# A nanobody against the GAF domain-containing protein from Comamonadaceae

Target sequence: MGVSKGQTLSKIGPPWKHAMNTRQPLRPAASPPTEVCVVTADAAFEAREVSIRRAIGELLLVVRESLRLEVVFVAEIVKGRRVFKHVSTSLDASPVQEGGGNPLEETICQRILDGRLPAVIPNVRALIAEQGLSRDHDALGAHIGVPVHMPDGRLYGMLCGFSLGGSIALDERDVRRLEMAAGTTARLLAQADGRETTQTDPALF

Starting nanobody, numbered sequentially like the target: QVQLQESGGGLVQAGGSLRLSCAASGSISYNDVMTWYRQAPGKQREWVATMRGGGYLRYASSVEGRFTLSRDNAKNTVYLQMNSLKPEDTAVYYCNLNRYASMYWGQGTQVTVSS

Modelled complex:
């Protein structure tokens, strides 16, 4: 803090009027109440987002272990891309990483959404040529995926999981478990936005 | 255990319209995926259009703008309105329901578009 008041010790009397015109090199102490309020609001928002990310990560871990998969992820669909938002993996070097993504048309996710592939795929490698999938899928064995709909009904993206290597027996109960996890994920995502929304018309079927 | 019955196929001149129906033997759930496919002689089965809960509607690029999906929940029926038909739309059209890990198929209905 610059000393205060930019006042030279001139022979002229107390130049408090000049001190108000002089830039003070030292800043007065910041106004704590205003800064605290702003920091508290920002800190509360960031703490909520961190807590929600942790909750989603713990949910994905439980799902991954329960289904005996090596990777489980939540992806957002944004402007024709599938973007990995949350990933749980038992692998040291995972083929999917948070922040990464692919054009949606290249993904198993799109094919599941379109009903061209079922929610459970025992062996992805067997389908690569038939489905026109890229060789990026060569490492995949079993795959399971369901949509994530926000409480207002909007399609957010997908909750998926896969193994590397051999087939894994997954069934309708596993799809139902994953659908429940997708619902919980959606509610947590809605809490991060600070919104409670009216459920859209889920009876469109 | 779901039975699907397609109907509404037939012979139509190019530029004409047809509406296909797919009636399900039971209620169609929010999570069910209703899909139309078609297969022309000597060709692979081709995805045409998909409807899911939440307002999800998607069409193959070859039919987008000309074909429209709709449904009647009271009748457990999904419709495919096909307008501006072209000879290359000639095929057997199949209705499919995907429920969890199961897929159910109808018997197919023939659509023939004459030039």
């Amino acid at each position: 803090m610059g000393v205060s008041k930019g006042q030279t010790l001139s022979k002229i009397g107390p130049p408090w009027k000049h001190a108000m015109n002089t830039r003070q090199p030292l800043r007065p102490a910041a106004s704590p109440p205003t800064e605290v309020c702003v920091v508290t609001a920002d800190a509360a928002f960031e703490a909520r987002e961190v807590s929600i990310r942790r909750a989603i990560g713990e949910l994905l871990l439980v799902v991954r272990e329960s289904l005996r998969l090596e990777v489980v992820f939540v992806a957002e669909i944004v402007k024709g891309r599938r973007v990995f938002k949350h990933v749980s993996t038992s692998l040291d070097a995972s083929p999917v990483q948070e922040g990464g993504g692919n054009p949606l048309e290249e993904t198993i996710c799109q094919r599941i959404l379109d009903g061209r592939l079922p929610a459970v795929i025992p062996n992805v490698r067997a389908l690569i040529a038939e489905q026109g999938l890229s060789r990026d899928h060569d490492a995949l064995g079993a795959h399971i995926g369901v949509p994530v709909h926000m409480p207002d009904g909007r399609l957010y993206g997908m909750l998926c999981g896969f193994s590397l290597g051999g087939s894994i027996a997954l069934d309708e109960r596993d799809v139902r478990r994953l659908e429940m996890a997708a619902g919980t994920t959606a509610r947590l995502l809605a809490q991060a936005d600070g919104r409670e929304t009216t459920q859209t018309d889920p009876a469109l079927f | 255990q779901v039975q699907l019955q397609e109907s509404g196929g037939g012979l139509v001149q190019a530029g004409g319209s047809l509406r296909l129906s797919c009636a399900a033997s039971g209620s169609i759930s929010y999570n069910d995926v209703m899909t139309w496919y078609r297969q022309a002689p000597g060709k692979q089965r081709e995805w045409v259009a998909t409807m899911r809960g939440g307002g999800y509607l998607r069409y193959a690029s070859s039919v987008e703008g000309r074909f429209t999906l709709s449904r009647d929940n009271a009748k457990n029926t999904v419709y495919l309105q096909m307008n501006s038909l072209k000879p290359e739309d000639t095929a057997v059209y199949y209705c499919n329901l995907n429920r969890y890990a199961s897929m159910y198929w109808g018997q197919g209905t023939q659509v023939t578009v004459s030039s």

Everything reported here, structures and outcomes alike, was computed by a model; nothing was measured in the laboratory.

## Round 1: Y30F and M51L

Both mutations began from the starting design. Tyr30, in the nanobody's CDR1, packed on the target's Pro202, and Met51, in CDR2, packed on the target's Phe205. Y30F removed a hydroxyl; M51L exchanged one apolar side chain for another.

The pair ranked far worse, so the parent was unchanged. The model could not place the variant reliably, leaving no contacts to explain the drop or to say which mutation mattered.

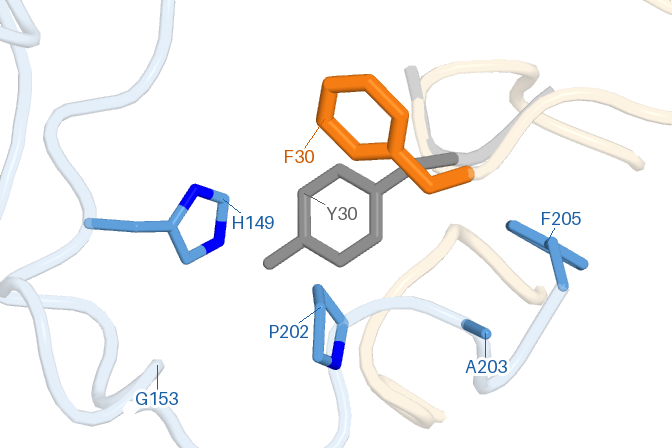
Y30F laid onto the parent's pose, with the old side chain gray, the new one orange and target residues including Pro202 and Phe205 blue. Throughout, dashed lines are the polar contacts of just the one model drawn; the text goes by what most predictions agree on, which may be fewer bonds.

## Round 2: G53A and R58G

Gly53 and Arg58 both sit in CDR2. Gly53 lightly touched the target's His149 and Phe205. Arg58 packed on the target's Gln110 and Asp114 and formed a salt bridge with Asp114, despite the like charge of the target's Arg116 nearby.

This pair was predicted to weaken binding severely, and the parent stayed. No trustworthy pose emerged. A likely reason is that glycine cannot replace arginine's positive charge opposite Asp114, though G53A may have contributed.

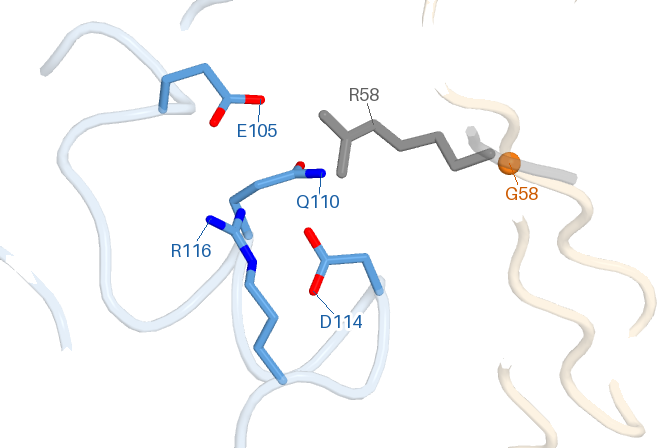
R58G, shown with the target's Glu105, Gln110, Asp114 and Arg116.

## Round 3: Y30F, N31K and A101V

Y30F returned with two new partners. Tyr30 still packed on the target's Pro202; its CDR1 neighbor Asn31 grazed Glu179; and Ala101, in CDR3, had no lasting contact.

The predicted effect was positive, and all three mutations passed into the new parent. Phe30 now packed on the target's His149 and Phe205, and Val101 on Glu172, while Lys31 still only grazed Glu179. Arg58 gained a hydrogen bond to Gln110, but Tyr100 lost its packing on Val175 and Arg176. Phenylalanine's apolar ring probably suits the surface near Phe205, though the three mutations cannot be separated. Y30F's presence here also makes it a less likely cause of the drop in round 1.

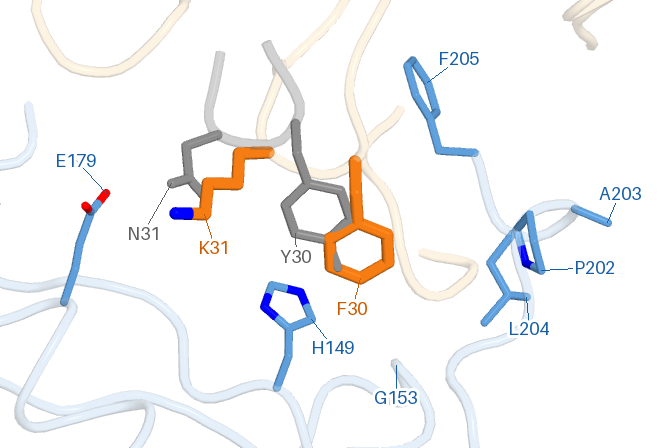
Y30F and N31K, with target residues including His149, Glu179 and Phe205.

## Round 4: S29A and Y56F

Ser29, in CDR1, made slight contact with the target's Phe205. Tyr56, in CDR2, packed on the target's Leu113 and Leu155 and hydrogen-bonded to Asp114. Y56F kept the ring but not the hydroxyl.

The double mutant ranked far worse and was not carried forward. Its pose was too uncertain to read. Phenylalanine cannot make tyrosine's side-chain hydrogen bond to Asp114, which may explain much of the loss, but S29A was not tested separately.

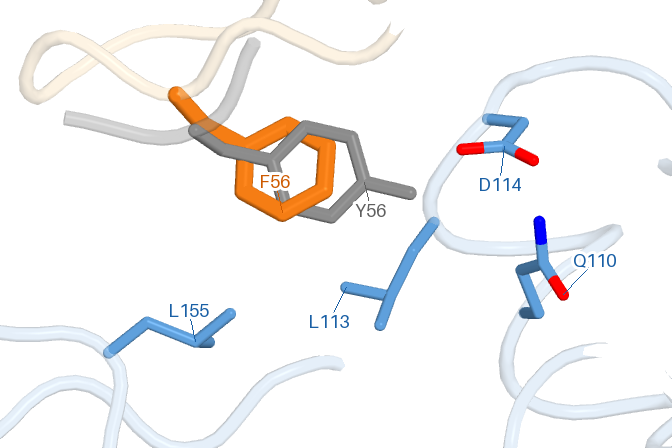
Y56F beside the target's Gln110, Leu113, Asp114 and Leu155.

## Round 5: S29V, K31Y and G54R

Two of these positions are in CDR1: Ser29, lightly touching the target's Phe205, and Lys31, just reaching Glu179. The third, Gly54 in CDR2, lay close to the target's Gly153 and Leu155.

The trio was predicted to weaken binding, and the parent held. Val29 and Tyr31 found no stable partner. Arg54 packed on His149, where Phe30 lost its own packing; Ile28 let go of Phe205, and Arg58 lost its hydrogen bond to Gln110. Tyr100 regained Arg176. Perhaps the long arginine, replacing a glycine, disturbed its neighbors.

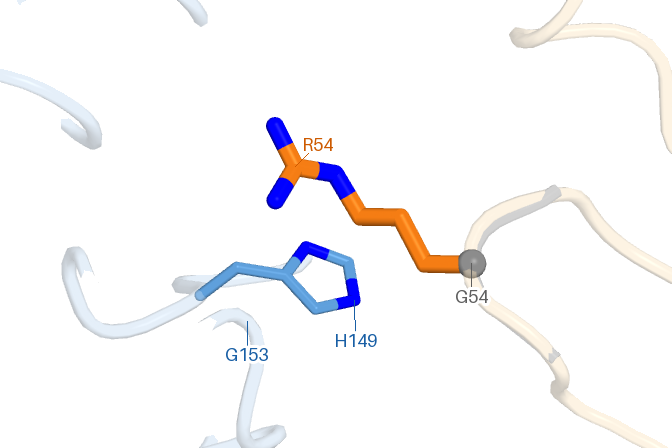
G54R, with the parent nanobody laid onto the new pose, near the target's His149 and Gly153.

## Round 6: F30T and Y56R

Phe30 packed on the target's His149 and Phe205. Tyr56 still packed on Leu113 and Leu155 and hydrogen-bonded to Asp114. These mutations replaced both aromatic side chains, one with a small polar residue and the other with a charged one.

The predicted effect was strongly negative, and neither mutation was kept. The model settled on no dependable pose. Losing two aromatic rings is a plausible cause, with the share of each unknown.

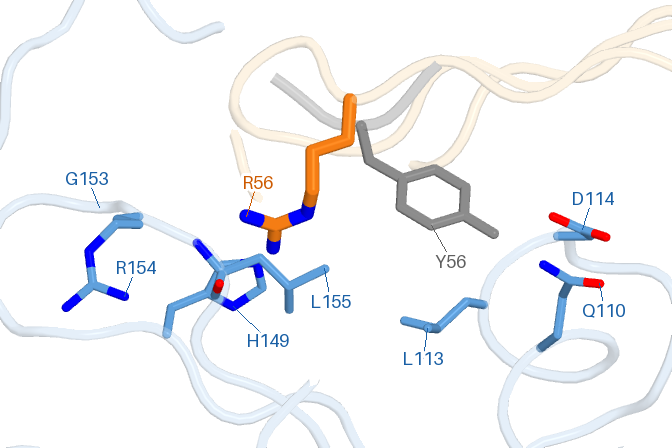
Y56R laid onto the parent's pose, with target residues including Leu113, Asp114 and Leu155.

## Round 7: Y56E and R58T

Both mutations fell in CDR2, close to the target's Asp114. Tyr56 hydrogen-bonded to it and packed on the two leucines; Arg58 formed a salt bridge with it and also held Gln110.

Together they ranked far worse, so the parent remained. The binding pose was again lost. Glutamate probably brings unfavorable negative charge near Asp114, just as R58T removes the positive charge that balanced it.

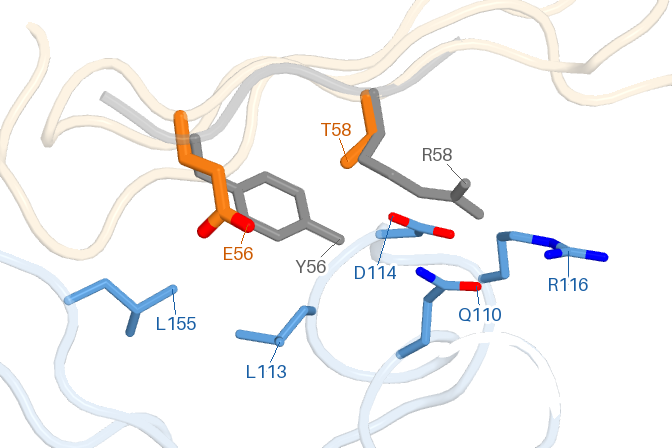
Y56E and R58T laid onto the parent's pose, with target residues including Gln110, Asp114 and Arg116.

## Round 8: S29R and F30Y

Ser29 skimmed the target's Phe205, while Phe30 packed on both His149 and Phe205. F30Y restored the starting residue at position 30, and S29R introduced a positive charge beside it.

This version ranked worse and was set aside. Tyr30 kept His149 and gained a hydrogen bond to the backbone of Gly153, and Tyr100 regained Val175. Arg29, however, found no steady contact, and Ile28, Arg71 and residue 30 all lost their packing on Phe205. Weaker apolar cover of that phenylalanine may account for the result.

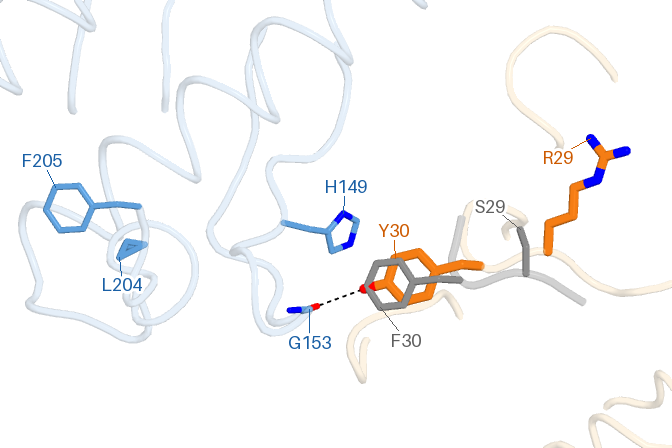
S29R and F30Y near the target's His149, Gly153, Leu204 and Phe205.

## Round 9: T35A and N98Q

Thr35, in CDR1, only brushed the target's Asp114 in the current parent, and Asn98, in CDR3, only brushed Gly115. T35A removed a polar group; N98Q lengthened a side chain while keeping its amide.

The pair was predicted to strengthen binding, and both mutations joined the parent. Their own contacts stayed slight. Elsewhere, the backbone of Gly54 gained a hydrogen bond with the backbone of Leu155, whereas Phe30 lost Phe205 and Arg58 lost Gln110. These mixed changes do not clearly explain the improvement.

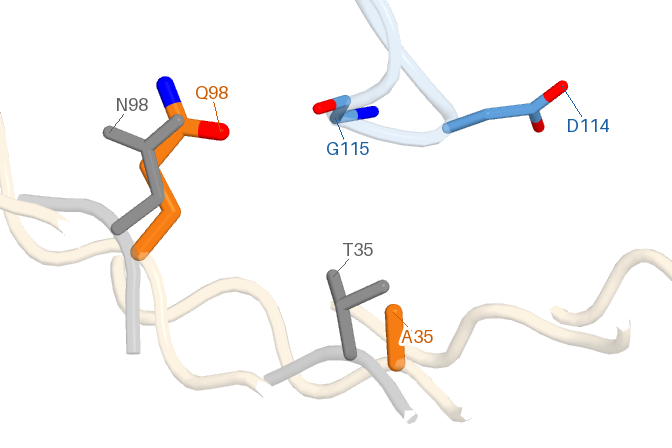
T35A and N98Q beside the target's Asp114 and Gly115.

## Round 10: F30I and R52G

Phe30 now packed on the target's His149 and Gly153. Arg52, in CDR2, packed on Leu113, and its side chain hydrogen-bonded to that residue's backbone.

The outcome was far worse than the parent, which stayed in place. No reliable pose was found. Glycine has no side chain with which to replace arginine's hydrogen bond, a likely part of the problem, although F30I also gave up an aromatic ring.

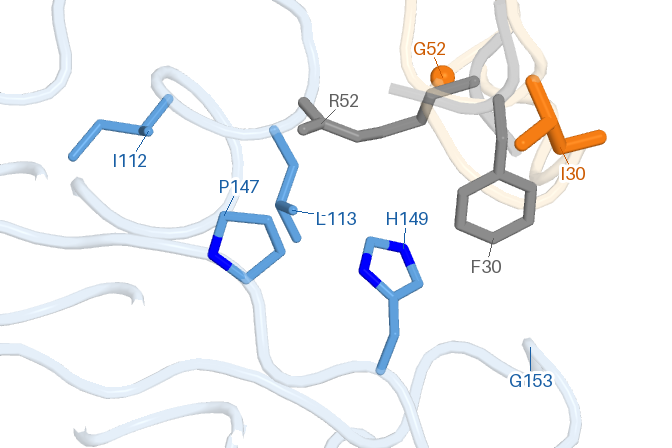
F30I and R52G laid onto the parent's pose, with target residues including Leu113, His149 and Gly153.

## Round 11: Y56W and Q98L

Tyr56 retained its packing on the target's Leu113 and Leu155 and its hydrogen bond to Asp114. Gln98 lightly touched Gly115. Y56W kept an aromatic group but enlarged it; Q98L replaced an amide with an apolar chain.

A large predicted loss followed, and the parent was unchanged. The model gave no pose worth interpreting. Tryptophan's extra bulk may not be accommodated here, but Q98L could also have done harm.

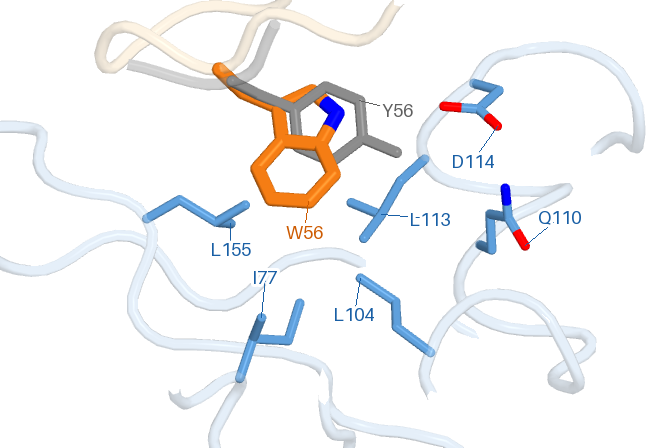
Y56W with target residues including Leu113, Asp114 and Leu155.

## Round 12: G54V and M103T

The backbone of Gly54 hydrogen-bonded with the backbone of the target's Leu155. Met103, in CDR3, made marginal contact with Gly115.

These mutations ranked far worse and were dropped. Val54 packed on Gly153 but lost the backbone hydrogen bond, and Thr103 had no lasting contact. Meanwhile Arg52 gained packing on Pro147, and Gln98 packed on Gly115 and hydrogen-bonded to its backbone. The contacts alone do not account for so large a drop.

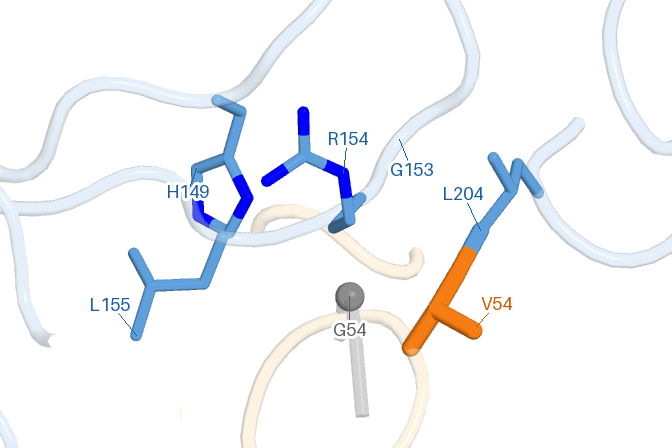
G54V near target residues including His149, Gly153 and Leu155.

## Round 13: R52S and Y56M

Arg52 held the target's Leu113 through packing and a side-chain hydrogen bond to its backbone. Tyr56 packed on Leu113 and Leu155 and hydrogen-bonded to Asp114.

The predicted effect was sharply negative; the parent was retained. There was no confident placement to examine. Serine is much shorter than arginine, and methionine lacks tyrosine's ring and hydroxyl, so both anchors were probably weakened.

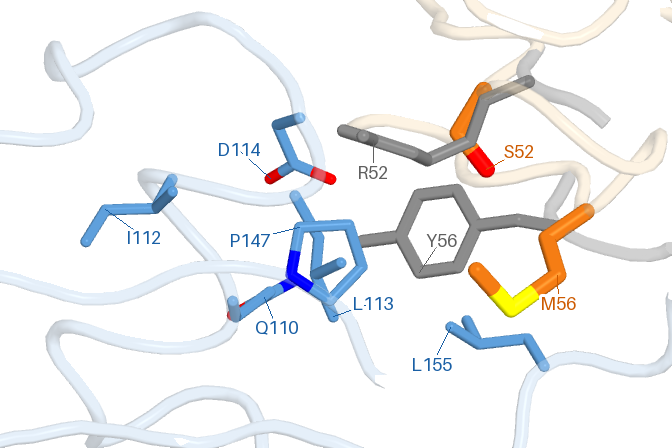
R52S and Y56M laid onto the parent's pose, with target residues including Leu113, Asp114 and Leu155.

## Round 14: K31N and Y100F

Lys31 had no steady contact with the target, and K31N restored the starting residue. Tyr100, in CDR3, packed on the target's Arg176; Y100F removed its hydroxyl.

The double mutant ranked better and became the parent. Phe100 packed on Glu172, Val175, Arg176 and Glu179, while Asn31 merely touched His149. Arg58 recovered its contacts with Gln110 and its salt bridge with Asp114. The Gly54 backbone hydrogen bond disappeared, so it was not essential to a better ranking. The less polar ring may suit this helical surface, though K31N was not separated from it.

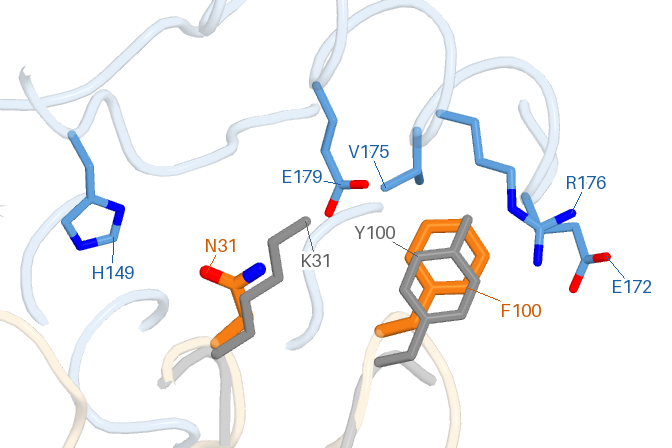
K31N and Y100F with the target's His149, Glu172, Val175, Arg176 and Glu179.

## Round 15: R52I and F100I

Arg52 still packed on the target's Leu113 and hydrogen-bonded to its backbone. Phe100 covered Glu172, Val175, Arg176 and Glu179. Both were replaced by isoleucine.

Binding was predicted to be much weaker, and the parent survived. The pose could not be trusted. Isoleucine is apolar but has neither arginine's hydrogen-bonding group nor phenylalanine's flat ring, which may explain the loss.

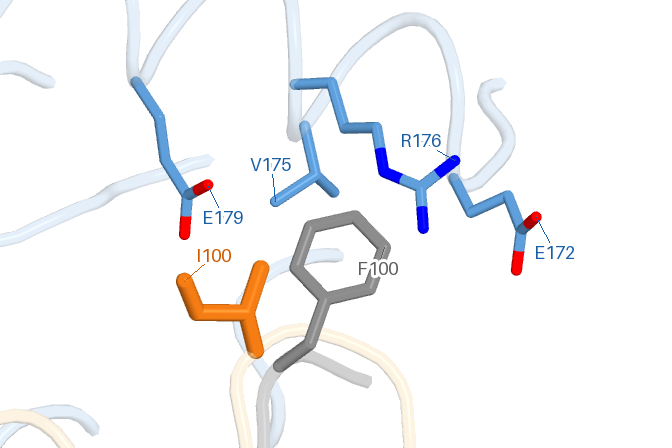
F100I laid onto the parent's pose, with the target's Glu172, Val175, Arg176 and Glu179.

## Round 16: T50Y, R52I and G54H

All three positions lie in CDR2. Thr50 packed on the target's Asp114 and hydrogen-bonded to its backbone, Arg52 did the same with Leu113, and Gly54 sat lightly against Gly153 and Leu155.

The triple mutant ranked far worse, leaving the parent as it was. The model found no convincing pose. Isoleucine cannot supply Arg52's hydrogen bond, while the added bulk at positions 50 and 54 may also have hurt.

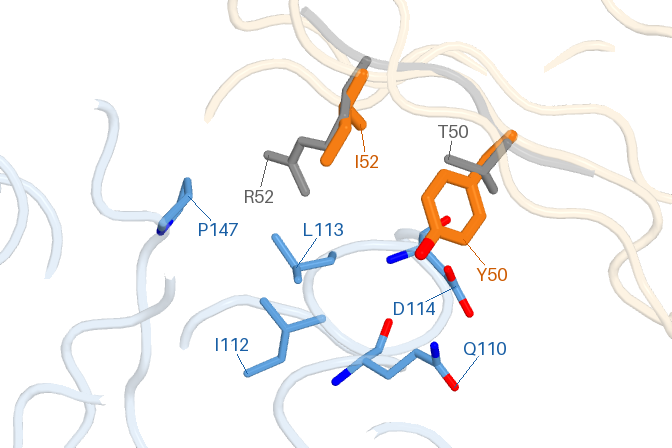
T50Y and R52I laid onto the parent's pose, with target residues including Leu113, Asp114 and Pro147.

## Round 17: F30L, V33H and F100Y

Phe30 packed on the target's His149 and Gly153, and Val33, also in CDR1, lightly touched Leu113, Asp114 and Gly115. Phe100 packed on Glu172, Val175, Arg176 and Glu179; F100Y brought back the starting residue.

The predicted effect was strongly negative, and no mutation was adopted. Once more the pose was unreliable. Since earlier parents carried Tyr100, F30L, V33H or their combination seems the likelier source of so large a drop.

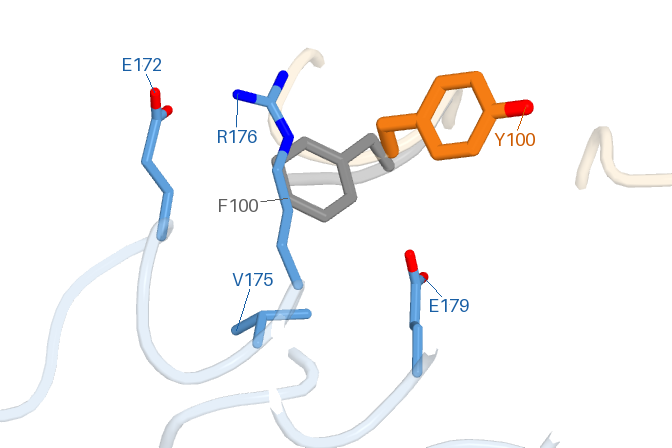
F100Y laid onto the parent's pose, with the target's Glu172, Val175, Arg176 and Glu179.

## The final design

The round 14 design finished as the overall best, predicted to be far better than the start. It differs by Y30F, T35A, N98Q, Y100F and A101V; position 31 is asparagine again.

Final nanobody: QVQLQESGGGLVQAGGSLRLSCAASGSISFNDVMAWYRQAPGKQREWVATMRGGGYLRYASSVEGRFTLSRDNAKNTVYLQMNSLKPEDTAVYYCNLQRFVSMYWGQGTQVTVSS

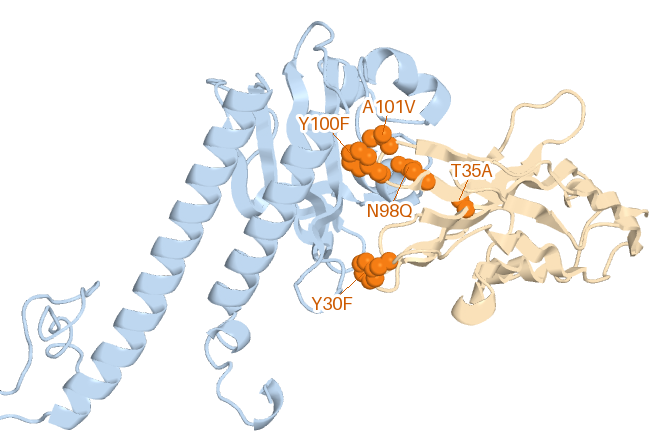
The whole final complex, with the target pale blue, the nanobody pale orange and the side chains that differ from the start shown as orange spheres.

## What this target wants from a binder

The predictions favor a polar and charged CDR2 anchor flanked by aromatic contacts from CDR1 and CDR3.

At position 56, they favor tyrosine, which combines packing on the target's Leu113 and Leu155 with a hydrogen bond to Asp114. Phenylalanine, tryptophan, methionine, arginine and glutamate all appeared in much worse designs, always with another mutation. Arginine is favored at 58, where it pairs with Asp114 and can reach Gln110, and at 52, where it holds Leu113. Every replacement tried at either position accompanied a large drop. Thr50 also contacts Asp114 and is best kept, although its only test included two other mutations.

Position 30 favors phenylalanine against His149 and Gly153. Tyrosine kept a readable pose but ranked worse alongside S29R; threonine, isoleucine and leucine appeared in designs that fared much worse. At 100, an aromatic residue suits the helical surface formed by Glu172, Val175, Arg176 and Glu179. Phenylalanine has the edge over tyrosine, and isoleucine looks unfavorable. Val101 adds packing on Glu172 and Val175.

Some advice is less certain. Glycine at 54 seems safer than arginine, valine or histidine, and glutamine at 98 safer than leucine, but none of those replacements was tested alone. Position 31 appears more tolerant, since both asparagine and lysine occurred in improved designs. Above all, the predictions advise against removing positive charge near Asp114, adding negative charge there, or trading the key aromatic rings for aliphatic side chains.